Reshaping a nanobody against FlbT

The target is the bacterial flagellar biosynthesis repressor FlbT: MPLKVRLKPSEKIVINGAVVTAGDSGATLVLHNKAALLRAKDIMQESDANTPAKRIYFMIMLMYLDPESKQDYMDRYMEFMMDMMSAVQLPPIKKSLSLIHLDVANGDLYRALKTCRAVMKLESELLEYEQTDVETKETAS

The starting nanobody, numbered sequentially rather than by an antibody scheme, is: QVQLVESGGGLVQPGRSLRLSCAASGYNISGRYSAWYRQAPGKQRELVASIYGEGFIVYADSVKGRFTISRDNGKNTVYLQMNSLKPEDTAVYYCNVGSSSYWGQGTQVTVSS

All structures and binding changes here are computed predictions, not measurements.

Is it true that G98P would leave binding to the target unaffected? Prediction: no, binding drops sharply. The binder's G98, in CDR3, only grazes the target's Q71, yet with proline the candidate has no reliable pose. Glycine allows backbone shapes that proline forbids, so the loop may need that freedom, or simply the space. The starting sequence remains the working design.

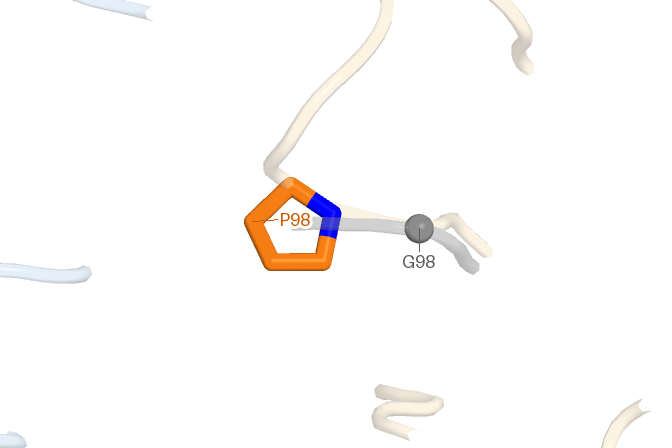
G98P laid onto the earlier pose, with the old side chain gray, the new one orange and no target residue (blue in these close-ups) near enough to draw. Dashes in these pictures mark polar contacts in a single prediction; the discussion ignores those that don't recur across predictions.

Is binding diminished in the S99Y/S101A candidate? Prediction: yes, it is diminished. Both CDR3 serines hydrogen-bond to the target's Q71, S99 through its backbone and S101 through its side chain. The candidate adds a bulky ring, removes a hydroxyl and cannot be placed with confidence. Either replacement could be responsible, and neither is kept.

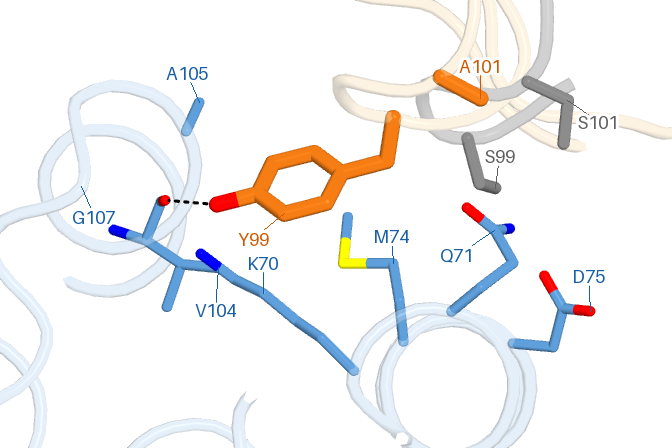
S99Y/S101A with target residues including Q71, M74 and D75.

Does S101T weaken binding? Prediction: no, binding looks about the same. Threonine retains a hydroxyl but only brushes the target's Q71, where serine makes a hydrogen bond. That bond therefore seems dispensable. With nothing gained, the working design keeps S101.

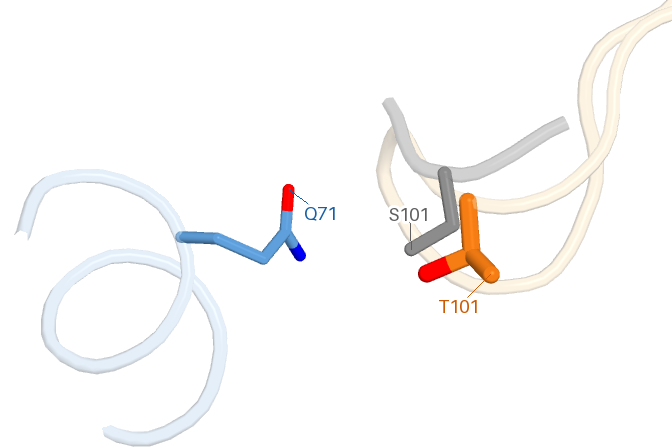
S101T beside the target's Q71.

Does V58Y damage binding? Prediction: it does, and badly. The binder's V58, in CDR2, rests against S98 and H101 on a target helix. With tyrosine, no dependable pose emerges. A large ring may not fit where the compact valine sits, and valine stays.

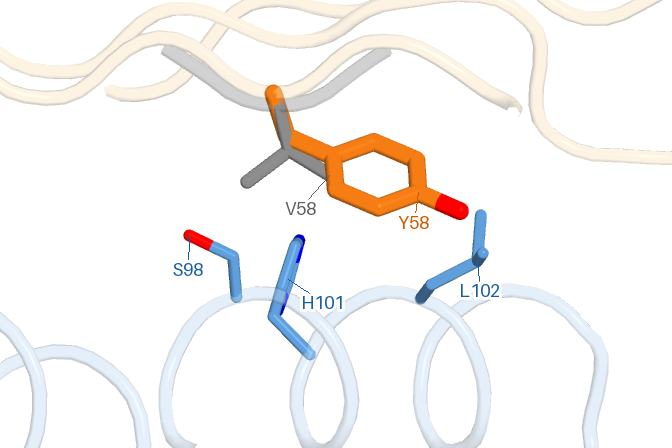
V58Y laid onto the earlier pose, with the target's S98, H101 and L102.

Would F56Y/V58Q leave binding unaffected? Prediction: no, it falls steeply. The binder's F56, also in CDR2, lies against the target's M82 and M85, whose greasy side chains suit a phenyl ring. Both replacements bring polar groups to positions that make packing contacts, and the pose becomes uncertain. Burying those groups could be costly, though their effects cannot be separated. The pair is discarded.

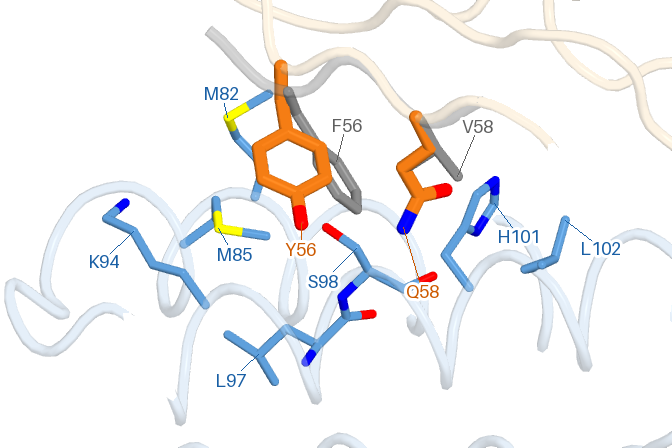
F56Y/V58Q laid onto the earlier pose, with target residues including M82, M85, S98 and H101.

Is binding diminished in the V58L candidate? Prediction: yes, greatly. Leucine is hydrophobic like valine and only one carbon larger, but the fit against the target's S98 and H101 gives way to an unreliable pose. Together with the tyrosine result, this suggests that size and shape matter here as well as greasiness. V58 is retained.

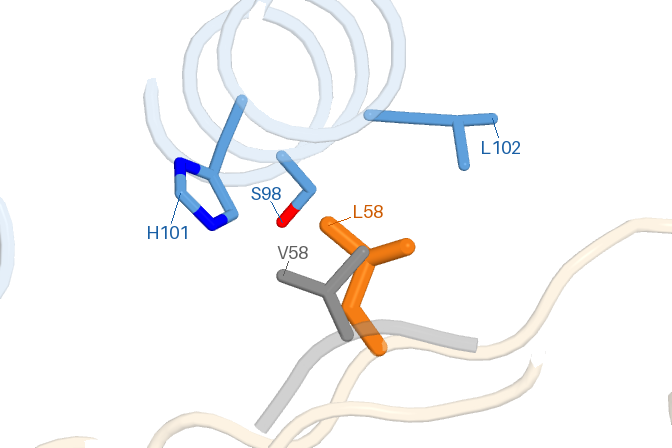
V58L with the target's S98, H101 and L102.

Does S50E/Y52F weaken binding? Prediction: yes, by a wide margin. In CDR2, S50 sits just within reach of the target's H101, while Y52 leans on its M78 and M82. The candidate has no convincing pose. Phenylalanine preserves the ring, whereas glutamate adds length and charge in what may be a tight space, but this pairing cannot settle the cause. Both are set aside.

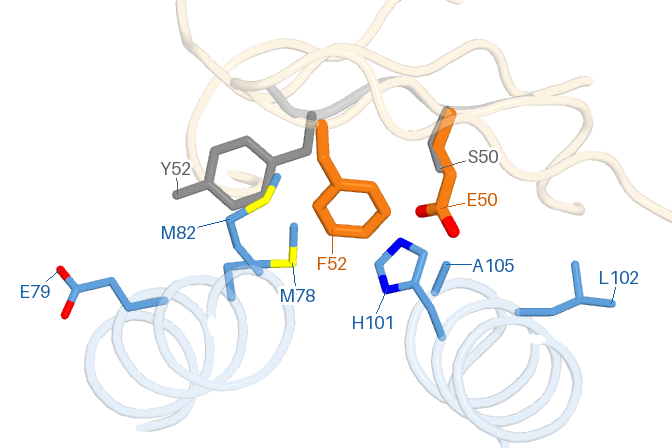
S50E/Y52F laid onto the earlier pose, with target residues including M78, M82 and H101.

Does S50L damage binding? Prediction: it does; binding suffers severely. Serine makes only slight contact with the target's H101, yet leucine leaves the complex without a trustworthy pose. Since leucine is uncharged, crowding is a plausible explanation, and it would fit glutamate too. The working design is unchanged.

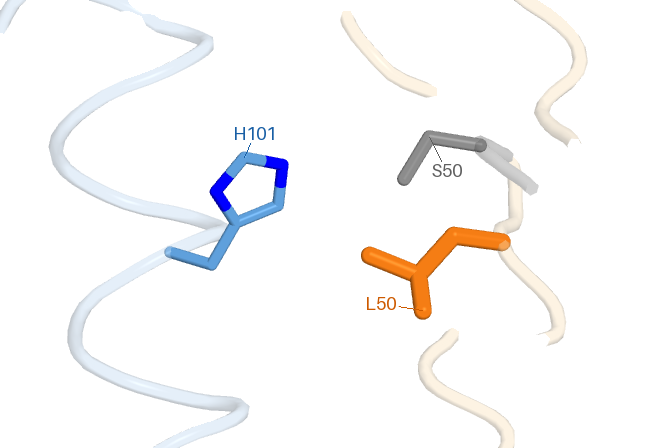
S50L beside the target's H101.

Is it true that Y33T/G98L would leave binding unaffected? Prediction: no, there is a large drop. The binder's Y33, in CDR1, presses against the target's M78 and H101 and hydrogen-bonds to that histidine. Threonine is probably too short to do the same, while leucine fills out the CDR3 glycine near the target's Q71. Either could explain why the pose is now in doubt, and neither carries forward.

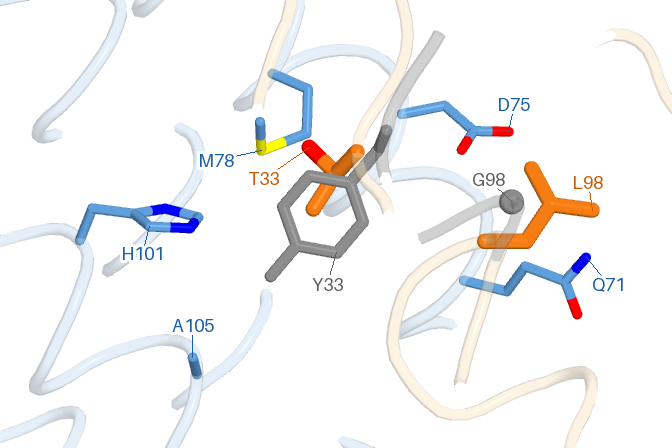
Y33T/G98L with target residues including Q71, M78 and H101.

Is binding diminished in the G55D/S100L candidate? Prediction: no, it is enhanced. Binder position 55, in CDR2, has no consistent target contact as either glycine or aspartate. In CDR3, S100 only skims the target's Q71, whereas L100 settles against its M74. Leucine on methionine is a good hydrophobic match and may explain the gain, although an indirect contribution from D55 cannot be excluded. Both replacements enter the working design.

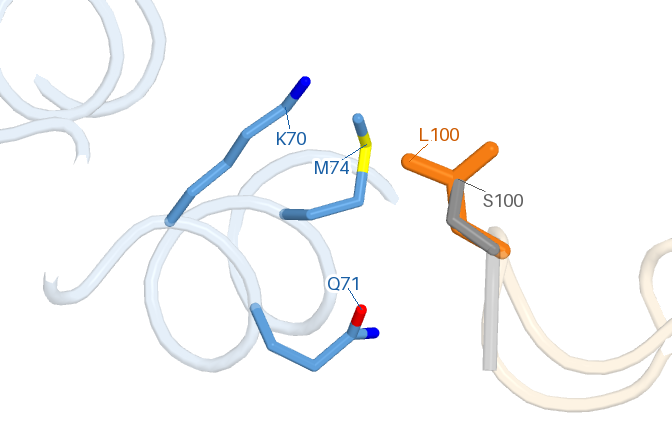
S100L with the target's K70, Q71 and M74.

Does S99G weaken binding? Prediction: yes, drastically. In the updated working design, S99 lies against the target's M78 as well as making its backbone hydrogen bond to Q71. Glycine loses those contacts and merely grazes the target's M74. Removing the side chain may both cost packing and loosen the loop, which would explain how a backbone bond disappears. S99 stays.

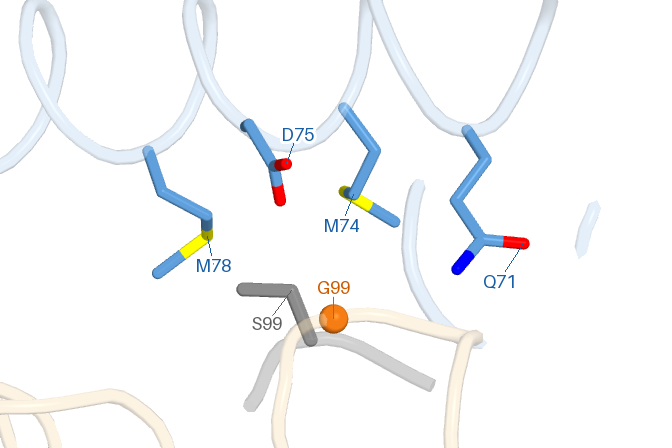
S99G with the target's Q71, M74, D75 and M78.

Does V58F damage binding? Prediction: it does, heavily. Valine now nestles against the target's S98, H101 and L102, and phenylalanine yields no credible pose. This ring has no hydroxyl, so bulk looks like the problem it shares with tyrosine and leucine. The candidate is dropped.

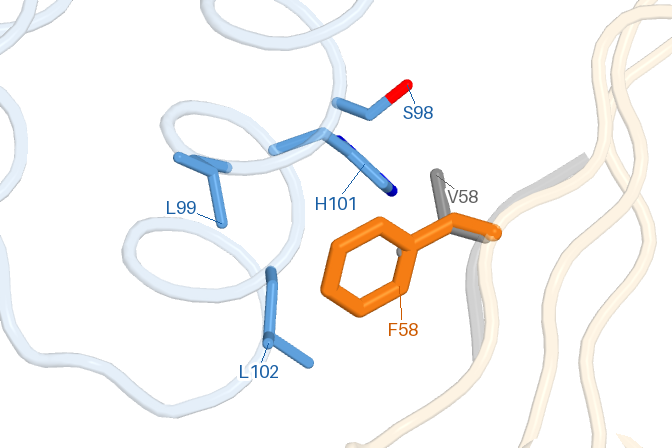
V58F laid onto the earlier pose, with the target's S98, L99, H101 and L102.

Would S99F leave binding unaffected? Prediction: yes, essentially unaffected. The backbone hydrogen bond to the target's Q71 goes, but the new ring spreads across its M74, Y77, M78, H101, V104 and A105. The extra packing may offset the lost bond, compensation that glycine cannot offer. A wider footprint brings no clear advantage, so the working design keeps serine.

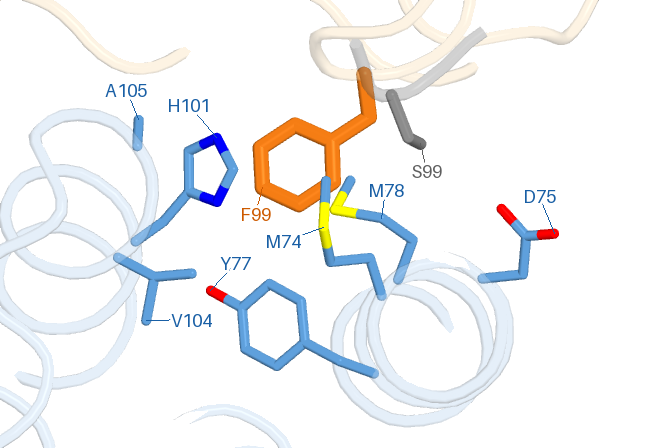
S99F with target residues including M74, Y77, M78, H101, V104 and A105.

Is binding diminished in the Y33F/Y52R candidate? Prediction: yes, substantially. The pose shifts, and F33 meets the target's M82 instead of M78 and H101, with no hydroxyl to bond to the histidine. R52 finds no lasting contact where tyrosine covered M78 and M82, and the binder's S99 loses its backbone bond to the target's Q71. The missing hydroxyl, a charge facing methionines, or both could be unseating the binder. Neither replacement is adopted.

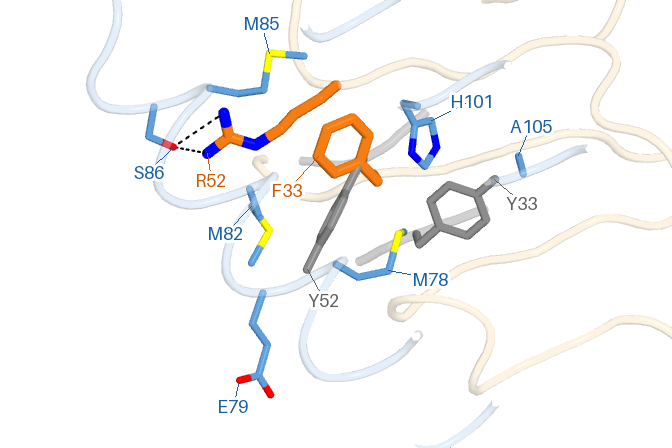
Y33F/Y52R with target residues including M78, M82 and H101.

Does S50T/S101R weaken binding? Prediction: yes, it weakens it a great deal. T50 packs against the target's H101, which serine hardly reaches, and the binder's R101 trades the hydrogen bond to Q71 for a salt bridge with the target's D75. These contacts look favorable and do not explain the loss. Crowding at position 50 would fit the earlier candidates, but arginine could also be responsible. Both serines remain.

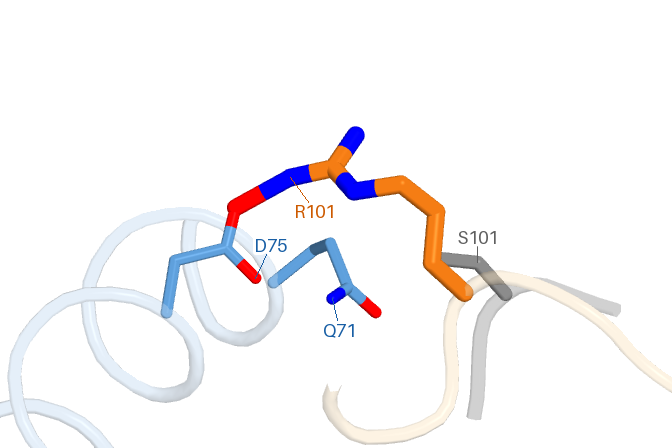
S101R with the target's Q71 and D75.

Does I57S damage binding? Prediction: it does, and the loss is large. The binder's I57 has no persistent contact with the target, so contacts offer no explanation for the uncertain pose with serine. Isoleucine may help hold CDR2 in shape between its neighbors F56 and V58. It stays in the working design.

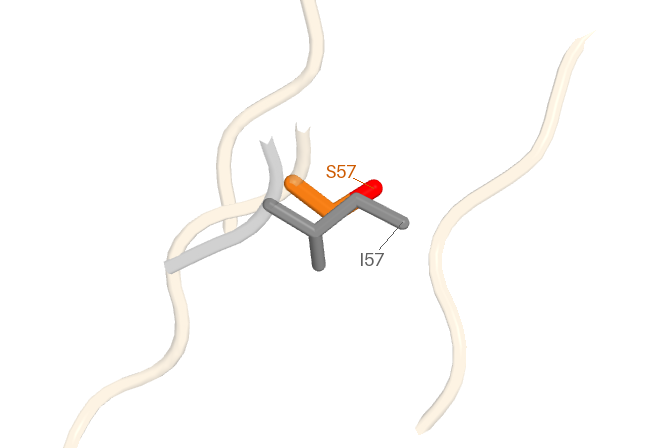
I57S, with no target residue near enough to draw.

Is it true that Y52L would leave binding unaffected? Prediction: no, binding rises. Leucine rests on the same target residues as tyrosine, M78 and M82, so the position needs neither a ring nor a hydroxyl. A smaller, wholly nonpolar side chain may fit these flexible methionines more snugly, though the contacts alone do not show why. Y52L joins the working design.

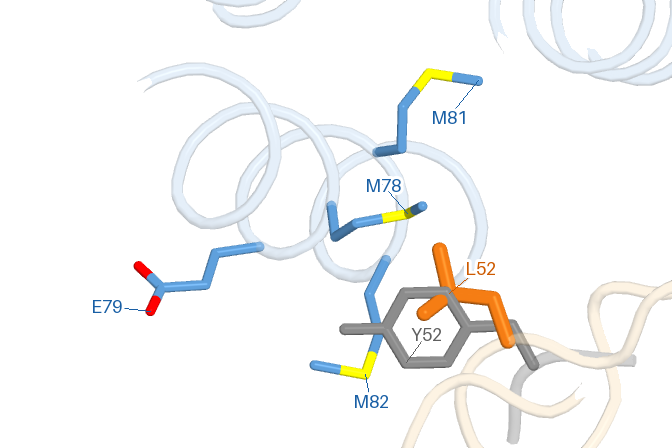
Y52L with the target's M78, E79, M81 and M82.

The best design overall carries Y52L/G55D/S100L. It has a confidently modelled interface and is predicted to bind far better than the start. Its sequence is: QVQLVESGGGLVQPGRSLRLSCAASGYNISGRYSAWYRQAPGKQRELVASILGEDFIVYADSVKGRFTISRDNGKNTVYLQMNSLKPEDTAVYYCNVGSLSYWGQGTQVTVSS

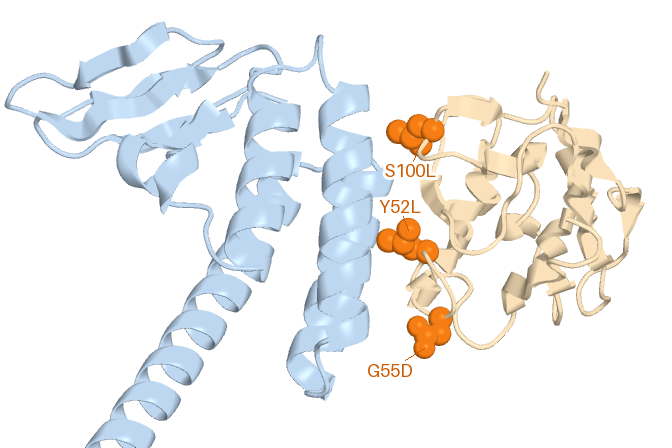
The final complex, with the target pale blue, the binder pale orange and the side chains that differ from the start as orange spheres.

The predictions favor a binder that covers FlbT's methionine-rich helical surface with well-fitted hydrophobic side chains. In the final model, the binder's L52 meets the target's M78 and M82, F56 lies across M81, M85, L97 and S98, and a compact V58 fits against S98, H101 and L102. From the framework, Y37 touches the target's A105, while L47 contacts L102 and A105 and makes a backbone hydrogen bond to N106; neither framework position was varied.

The binder's Y33 supplies both packing and a hydrogen bond at the target's H101, so tyrosine is the safer choice there, although it was only replaced alongside other changes. Binder position 99 does equally well with serine, bonded through its backbone to the target's Q71, or with a broadly packed phenylalanine, and position 101 accepts serine or threonine. D55 and L100 are favored as a pair, though neither is among the final model's main contacts.

The predictions argue against enlarging the binder's S50 or V58, putting proline at 98 or glycine at 99, and swapping I57 for serine. Positions that scarcely touch this target can still matter greatly, and an added contact, even a salt bridge, is no assurance of better predicted binding.